# Substitutions in an antibody Fv against an archaeal phosphoribosyl-ATP pyrophosphatase

Target, phosphoribosyl-ATP pyrophosphatase from Archaea: MDLNILEELEEVIKDRKINPKEGSYVSGLINNENDILEKIGEECTELLISAKDNKNLDHEAADLIFHIMVLYANKDREFNKVLQELRERRD

Starting Fv, heavy and light variable domains: VH: QVHLVQSGAEVKEPGSSVTVSCKASGGSLSNYAYSWVRQAPGQGLEWMGGILLLRGKITSAQRFQGRVTFTADESTTTVYMDLSSLRSDDTAVYYCARGPDYPGISLQRNVNVSFFSWGQGTLVTVSS VL: EIVMTQSPATLSLSSGERATLSCRASRSVRYKLAWYQQKPGQAPRLLIYDARIRNTGFSARFAGSGSGTEFTLTISSLQSEDSAIYYCQQYDPDSPTTFGQGTKVEIK

Folding the sequences together gives this model.
């Protein structure tokens, strides 16, 4: 399981927030909480549809995880807090 | 900064072929969808097709199948469009366009994307 | 093929007025819709993506809305620099991407 990708993505997302770039999907999104929340709702709906029609499940799950990470960056929160929450539930 | 720089204007005879190049300065080819969109004088935008190297996807719009070829040279960060059997109604400005900079990983499955970056356009005139 | 139909063909308004541009898809494209602004002699510029997200470099006067088959671009207070042709584009992953025919916005 390659969990390093989460750390890599978080670093890029934070960079796009601090150093906005032309052509960047994240730079258009990162500073508008309502847009991020709407994207999460949309991606959640797409995931449910993909589960029912057996198309693009991995793609839609990845899109949802990605947008949750964008929300955390918007809130200046480390995404590792999600993993810590899951770890604590096992203890 | 990412700039898409296209080759210069061309004047062609009917029945001939044209190659338009698009160099992606400051960018990578493999993680992005690149498309070609043309615009005849006074007309709207027409998608011709594109390439997404990471997924091995090359797609042409049905209207151009059999006449258009999309290629890429990663060593020069350049994408190409070859259009053959030219006719006068192929006179248009030809744009290269690139999908979003999606951080770290391209989440694109194919070439159907919004176009975040555009080249300056290449006028191809086919004499009547 | 998903046909994108824009209306009106031309929208002629005074500075400061609210412009409303429509884009209709022949089948649902969910939220996979973009708006582009093109001024004479220039390449198109991405204005709105995923139906509602405004691209960097555009004023908050521009807003996109809609999903499925019906989409709207609104310019809340029309400025002289907004005079351009506006195109919608669908990029549903299951169908080849297509553009609408454009709406020309003019300032009287």
């Amino acid at each position: 399981m390659d969990l390093n990708i989460l750390e890599e993505l978080e670093e890029v997302i934070k960079d796009r927030k601090i150093n906005p770039k032309e052509g960047s999907y994240v730079s258009g999104l990162i500073n508008n909480e309502n847009d991020i929340l709407e994207k999460i709702g949309e991606e959640c709906t797409e995931l449910l549809i993909s589960a029912k029609d057996n198309k693009n499940l991995d793609h839609e799950a990845a899109d949802l995880i990605f947008h949750i990470m964008v929300l955390y960056a918007n809130k200046d929160r480390e995404f590792n807090k999600v993993l810590q929450e899951l770890r604590e539930r096992r203890d | 900064q990412v700039h898409l720089v296209q080759s210069g204007a061309e004047v062609k005879e009917p029945g001939s072929s044209v190659t338009v190049s698009c160099k992606a300065s400051g960018g990578s080819l493999s993680n992005y969808a690149y498309s070609w969109v043309r615009q005849a004088p006074g007309q709207g935008l027409e998608w011709m097709g594109g390439i997404l190297l990471l997924r091995g996807k090359i797609t042409s719009a049905q209207r151009f199948q059999g006449r258009v070829t999309f290629t890429a040279d990663e060593s020069t960060t350049t994408v190409y469009m070859d259009l053959s059997s030219l006719r006068s109604d192929d006179t248009a400005v030809y744009y290269c366009a690139r999908g979003p900079d999606y951080p770290g990983i391209s989440l694109q499955r194919n070439v159907n994307v919004s176009f975040f970056s555009w080249g300056q356009g290449t006028l191809v005139t086919v004499s009547s | 093929e998903i046909v994108m139909t824009q209306s009106p063909a031309t929208l002629s308004l005074s500075s400061g007025e609210r412009a409303t541009l429509s884009c209709r898809a022949s089948r649902s494209v969910r939220y996979k819709l973009a708006w582009y602004q093109q001024k004479p002699g220039q390449a198109p510029r991405l204005l709105i993506y995923d139906a509602r997200i405004r691209n960097t470099g555009f004023s908050a006067r521009f807003a996109g809305s809609g999903s499925g088959t019906e989409f709207t671009l609104t310019i809340s207070s029309l400025q002289s620099e907004d005079s351009a042709i506006y195109y919608c584009q669908q990029y549903d992953p299951d169908s080849p991407t297509t553009f609408g025919q454009g709406t020309k916005v003019e300032i009287k």

All structures here are computed, as is every verdict on whether a change helps, harms or preserves binding; nothing is measured.

## Design 1

The substitutions are H:P103->F and H:L107->P. (H: and L: mark the binder's heavy and light chains, target residues have no prefix, and each chain is numbered sequentially.) Both lie in CDR-H3, where H:P103 rests against V12, V26 and F66, and H:L107 forms a backbone hydrogen bond to H59.

The pair is expected to leave the complex about as strong as before. H:F103 keeps the same hydrophobic neighbors and also reaches R16, while H:P107 retains the backbone bond. The patch apparently accepts a larger nonpolar group without rewarding it. The starting Fv remains the template, the best design so far, on which the next is built.

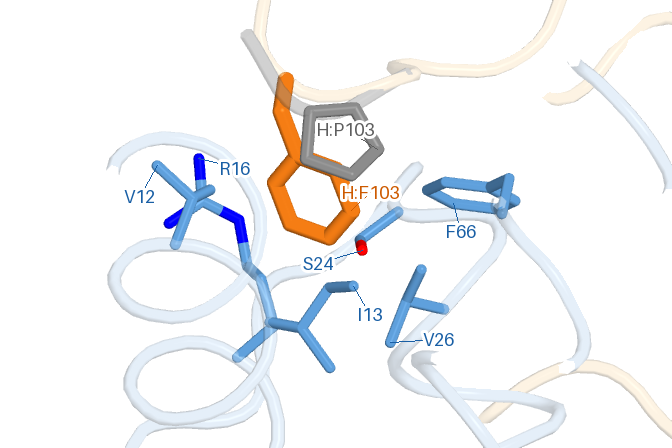
H:P103->F beside V12, R16, V26 and F66, with the old side chain in gray, the new one in orange and target residues in blue. Dashes in these pictures mark polar contacts in a single prediction; the text counts only contacts that most of the models share.

## Design 2

H:Y102->H replaces a CDR-H3 ring lying against Y25 and F66. H:L107->G removes the side chain from the residue whose backbone bonds to H59.

Under these substitutions, predicted binding is essentially unaffected, and the template stays. The histidine meets the same aromatic partners, the glycine keeps the backbone bond, and H:D101 picks up contact with K21. With both proline and glycine tolerated, the leucine side chain at H:107 seems to contribute little.

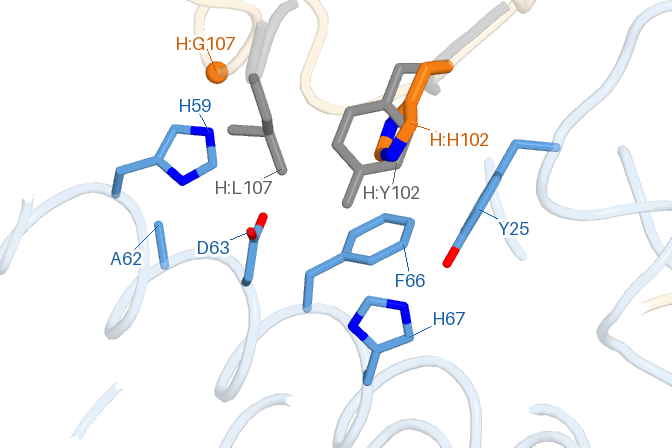
H:Y102->H and H:L107->G with Y25, H59, D63 and F66.

## Design 3

L:I53->N and L:T56->N both alter CDR-L2. L:I53 nestles against L29 and K39, and L:T56 touches S27.

The predicted change in binding is a large decrease, so neither is kept. The variant cannot be placed reliably on the target, which leaves its contacts unknown. A polar amide is plausibly a poor replacement for isoleucine beside a leucine and the hydrocarbon stem of a lysine, though L:T56->N may share the blame.

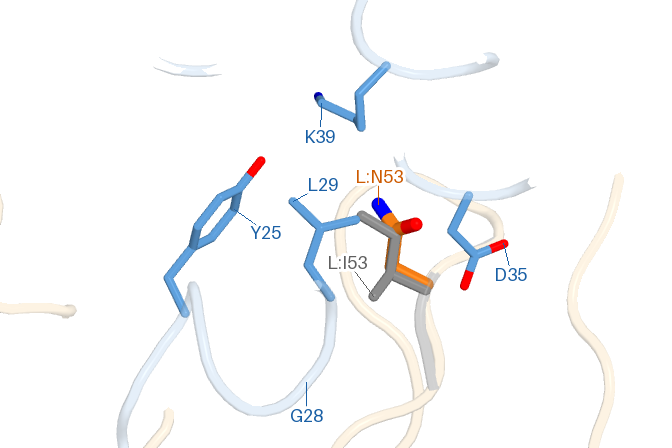
L:I53->N, overlaid on the template's pose, near G28, L29, D35 and K39.

## Design 4

L:Y31->S shrinks a CDR-L1 residue that lies against E42 and E46. L:D50->E lengthens a CDR-L2 residue that forms a salt bridge with K39.

These substitutions are expected to strengthen the complex greatly, and the design becomes the template. L:S31 hydrogen-bonds to E42. L:E50 keeps the salt bridge and now also lies along K39, although it comes near the like charge of E42. L:I53 gains contact with G28.

A small hydroxyl probably suits this acidic helix face better than a bulky ring, and glutamate's extra methylene offers more surface to the lysine. Either or both could account for the gain.

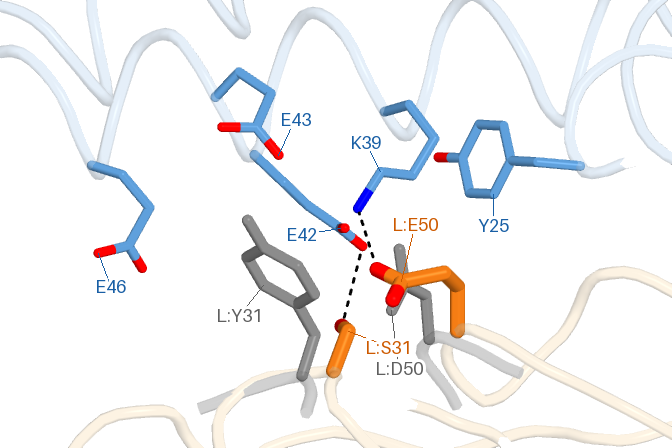
L:D50->E and L:Y31->S facing K39, E42, E43 and E46.

## Design 5

H:G104->S adds a side chain where CDR-H3 only grazes L9 and F66. L:K32->Y replaces a CDR-L1 lysine that sits near the like charge of K39.

Under this pair, modelled binding is worse, and the template is retained. H:S104 brushes only L9, and L:Y32 finds no stable partner. Removing an apparent repulsion is therefore not enough. The lysine may suit the broadly acidic surroundings, or the loop may need glycine's freedom to bend.

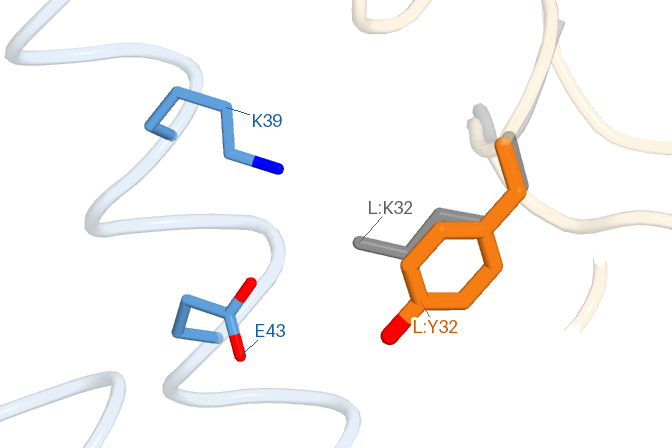
L:K32->Y near K39 and E43.

## Design 6

H:F116->M replaces a CDR-H3 ring that covers G23, S24 and Y25. L:R52->S removes a CDR-L2 arginine that forms salt bridges with E38 and E42.

The computed effect on binding is a steep drop, and both substitutions are discarded. No trustworthy pose emerges. Serine can match neither the reach nor the charge of arginine, and flexible methionine lacks phenylalanine's flat face, so either loss might be responsible.

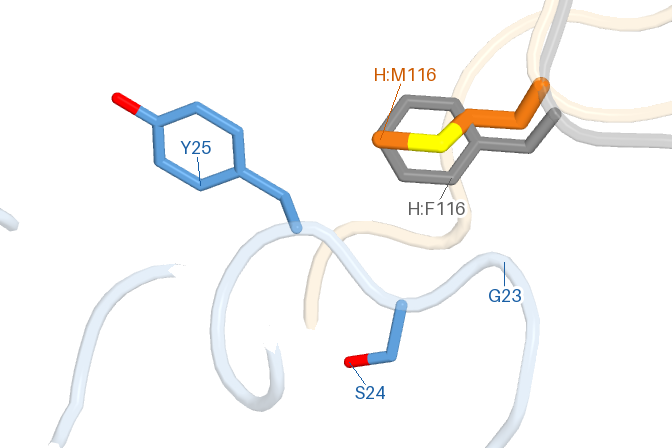
H:F116->M with G23, S24 and Y25.

## Design 7

H:Y102->F and H:I105->P both fall in CDR-H3. In the current template, H:Y102 leans on Y25 and H:I105 has no lasting target contact.

The pair is expected to strengthen the complex, and it enters the template. H:F102 now lies against L9 and V12, with a backbone hydrogen bond to R16, while H:P105 takes over the contact with Y25. H:S106 gains contact with H59 and a backbone bond to D63. H:D101 settles against G23 but loses its salt bridge with R16.

The loop appears to have reseated. Without its hydroxyl, the ring may fit better among aliphatic side chains, and proline may steady the new shape.

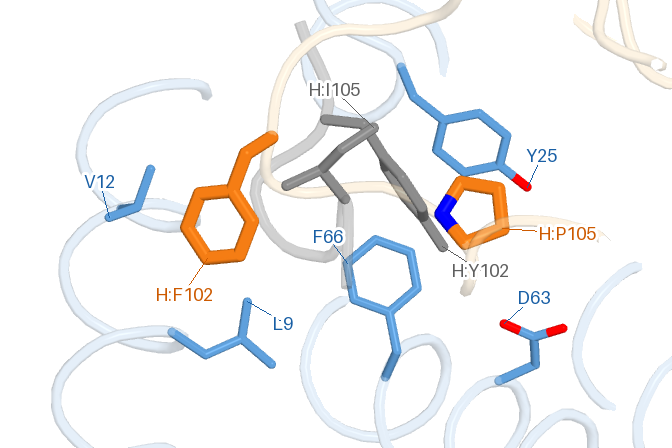
H:Y102->F and H:I105->P among L9, V12, Y25, D63 and F66.

## Design 8

The CDR-H3 substitutions here are H:R109->H and H:F116->K. H:R109 touches and hydrogen-bonds to N56, and H:F116 spans G23, S24 and Y25.

Under them, predicted binding is far worse, so the template is unchanged. The model finds no dependable arrangement of the complex. Both designs that remove the H:F116 ring have now ended this way, which suggests that it matters, although each carries a second substitution.

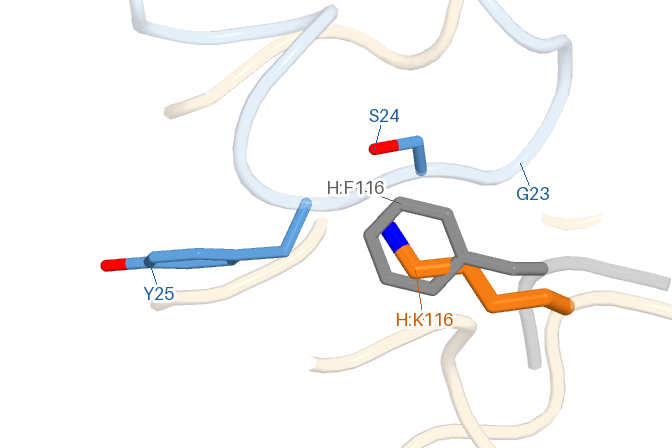
H:F116->K beside G23, S24 and Y25.

## Design 9

H:R109->N shortens the residue that bonds to N56. L:Y49->M alters a framework tyrosine that presses on Y25 and hydrogen-bonds to its backbone.

The predicted change in binding is a decrease, and neither is carried forward. H:N109 switches to touching and hydrogen-bonding with H59. L:M49 still meets Y25 but has no hydroxyl for the backbone bond. H:D101 lets go of G23, and H:F102 of V12.

New contacts do appear, with H:L107 on H59, H:F116 on E22 and a salt bridge from L:R45 to E22. They seem insufficient to offset the weaker hold around G23 and Y25.

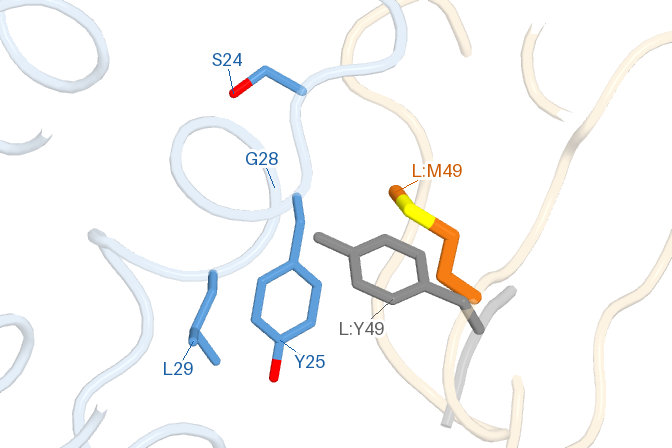
L:Y49->M near S24, Y25, G28 and L29.

## Design 10

H:D101->S changes a CDR-H3 residue that rests on G23 and shares a backbone hydrogen bond with it. L:R30->S removes the CDR-L1 salt bridge to E46.

These substitutions are expected to weaken the complex sharply, and the template stands. H:S101 keeps the backbone bond and adds another hydrogen bond to the backbone of G23. L:S30, however, hardly reaches E46, and H:R109 no longer lies against N56. The lost charge pair at E46 is the likeliest cause, but a role for the aspartate cannot be excluded.

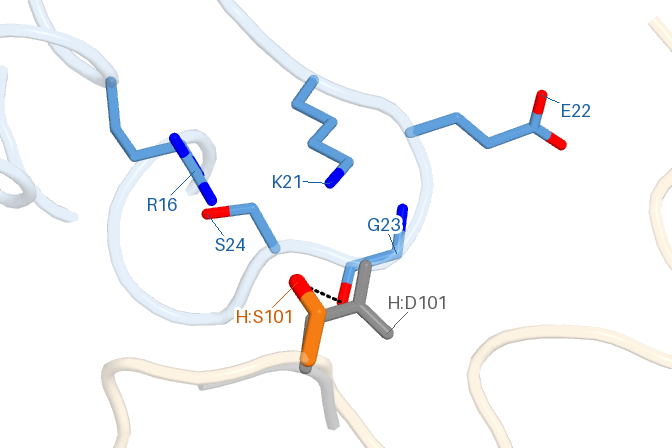
H:D101->S with R16, K21, G23 and S24.

## Design 11

H:R109->T again replaces the partner of N56. L:T56->H puts a ring in place of the threonine that touches S27.

Under this combination, computed binding is much the same, so it is not adopted. H:T109 rests on H59, and L:H56 reaches P20 as well as S27. Unless opposite effects cancel, neither original side chain is essential. That points toward the other substitutions in designs 3, 8 and 9 as the costly ones, although those designs put different residues at H:109 or L:56.

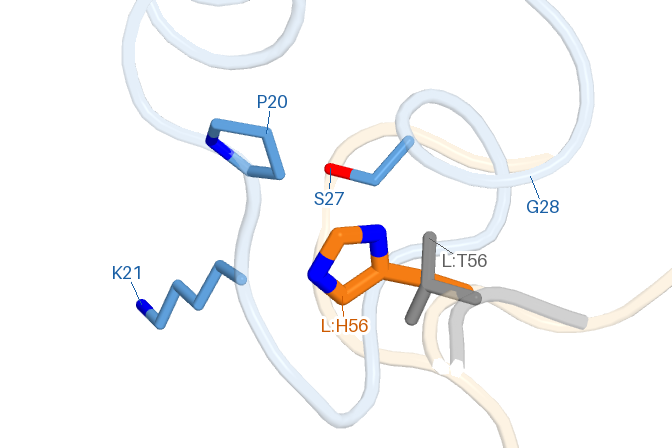
L:T56->H near P20, K21, S27 and G28.

## Design 12

H:S106->N alters a CDR-H3 residue that touches H59 and bonds through its backbone to D63. H:F116->I swaps the ring over G23, S24 and Y25 for a branched aliphatic group.

The modelled effect is a decrease in binding, and the template is kept. H:N106 only skims D63, and H:I116 reaches G23 alone. H:D101 shifts from packing on G23 to K21 and regains its R16 salt bridge, while H:P103 meets V26. H:F102 leaves V12, and L:Y49 loses its bond to Y25.

Hydrophobicity alone seems not to replace the breadth of the H:116 ring, though the loosened contact at H:106 may also count.

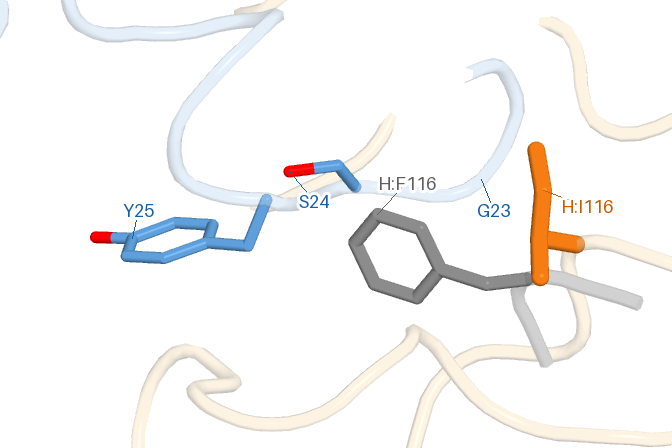
H:F116->I next to G23, S24 and Y25.

## Design 13

H:P105->S replaces the proline on Y25. L:E50->D restores the shorter acid in place of the glutamate that lies along K39, pairs with its charge and approaches E42.

The pair is expected to weaken the complex and is dropped. H:S105 leaves Y25 and makes only glancing contact with D63. L:D50 keeps the salt bridge and avoids E42, but loses the packing on K39. H:S106 loses hold of H59 and D63, and H:D101 trades packing on G23 for the R16 salt bridge.

Much of the rearrangement from design 7 is undone, consistent with proline shaping the loop. The shorter acid may add to the loss.

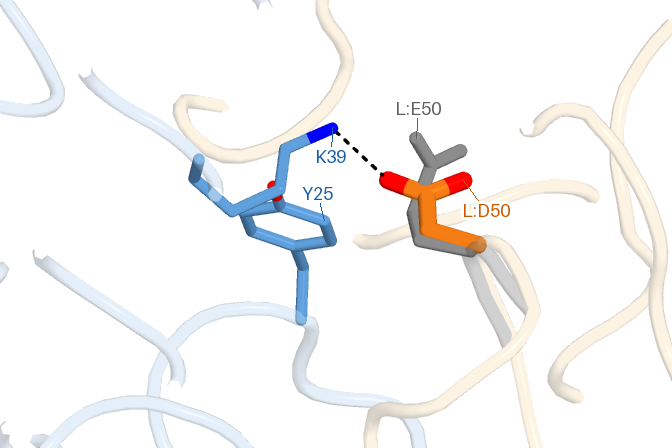
L:E50->D with Y25 and K39.

## Design 14

H:L54->K lies in CDR-H2 and L:T97->I in CDR-L3. Neither original residue is in steady contact with the target.

Under these substitutions, predicted binding is better, and both join the template. The new side chains make no steady contact either, so the contacts do not explain the gain. Indirect effects on loop shape or overall charge are possible but untested.

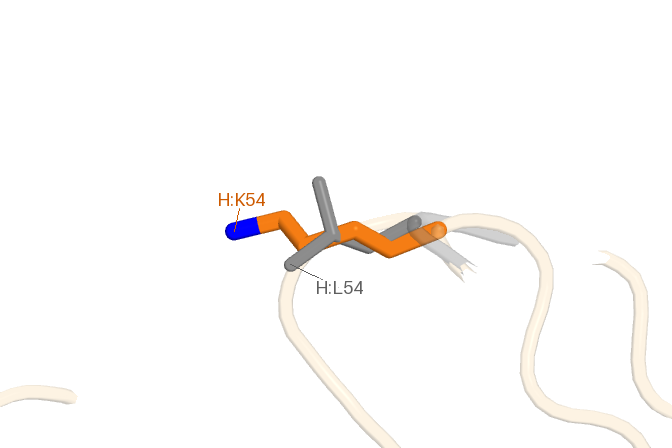
H:L54->K, with no target residue close enough to draw.

## Design 15

H:N31->S changes a CDR-H1 residue with no regular target partner. H:R55->L changes a CDR-H2 residue that just brushes H59.

The predicted change in binding is a large decrease, so the template remains. Neither new residue holds on to the target, and L:R30 loses its packing against E46. These modest differences hardly account for so large a drop. Losing a positive charge near an acidic target is one possibility.

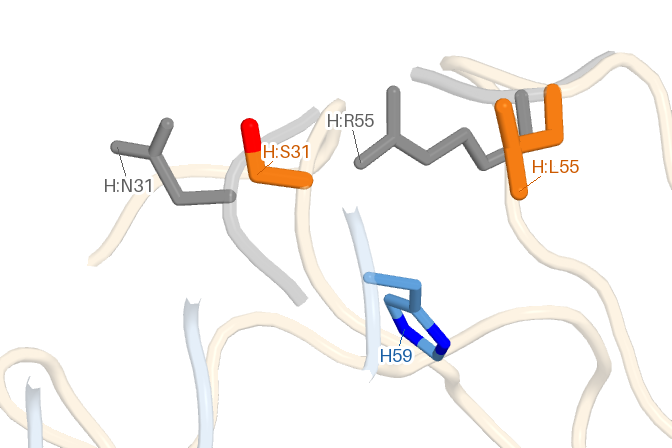
H:R55->L and H:N31->S, with H59 of the target.

## Design 16

H:N31->S now accompanies H:S114->A in CDR-H3. Neither starting residue touches the target consistently.

This pair is expected to leave the strength of the complex about unchanged, and it is not retained. Both new residues stay out of steady contact, while L:R52 gains packing against E38. Since H:N31->S is tolerated here, H:R55->L is the probable source of the loss in design 15.

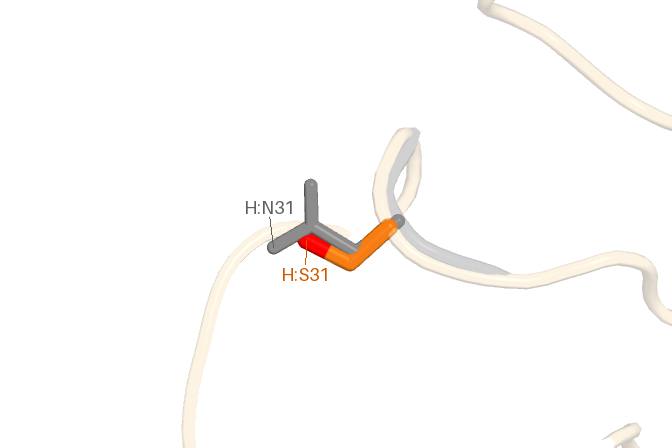
H:N31->S, with no target residue within drawing range.

## The resulting Fv

The best overall is design 14, which has a confidently modelled interface and is predicted to bind far better than the starting Fv. It carries L:Y31->S, L:D50->E, H:Y102->F, H:I105->P, H:L54->K and L:T97->I.

Its sequence is: VH: QVHLVQSGAEVKEPGSSVTVSCKASGGSLSNYAYSWVRQAPGQGLEWMGGILLKRGKITSAQRFQGRVTFTADESTTTVYMDLSSLRSDDTAVYYCARGPDFPGPSLQRNVNVSFFSWGQGTLVTVSS VL: EIVMTQSPATLSLSSGERATLSCRASRSVRSKLAWYQQKPGQAPRLLIYEARIRNTGFSARFAGSGSGTEFTLTISSLQSEDSAIYYCQQYDPDSPITFGQGTKVEIK

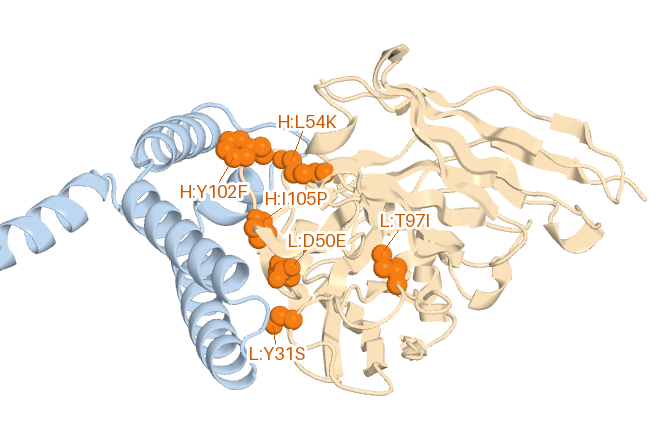
The whole final complex, with the target in pale blue, the binder in pale orange and side chains that differ from the start as orange spheres.

## What this target wants from a binder

The predictions favor a binder that engages a hydrophobic patch, the region around Y25 and a charged helix face. Because substitutions came in pairs, the preferences at single positions are inferences.

On the patch formed by L9, V12 and F66, they favor nonpolar rings such as H:F102 and H:P103. H:P105 appears to hold this loop so that the backbone of H:S106 can bond to D63.

From G23 to Y25, they favor broad aromatic cover from H:F116 and the ring and hydroxyl of L:Y49. H:P100 and H:P105 also rest on Y25, and the backbone of H:D101 bonds to G23. Nearby, aliphatic L:I53 suits G28, L29 and the stem of K39.

On the charged face, they favor long, complementary side chains: L:R30 for E46, L:R52 for E38 and E42, and L:E50 for K39. Small, polar L:S31 suits E42.

H:107, H:109 and L:56 tolerate some variety, whereas H:R55 seems worth keeping despite its faint contact. The predictions argue against shortening the arginines that pair with glutamates, removing the rings at H:116 and L:49, or making L:53 polar. They also caution against valuing a salt bridge in isolation, since the one between H:D101 and R16 disappears in an improved design and returns in weaker ones.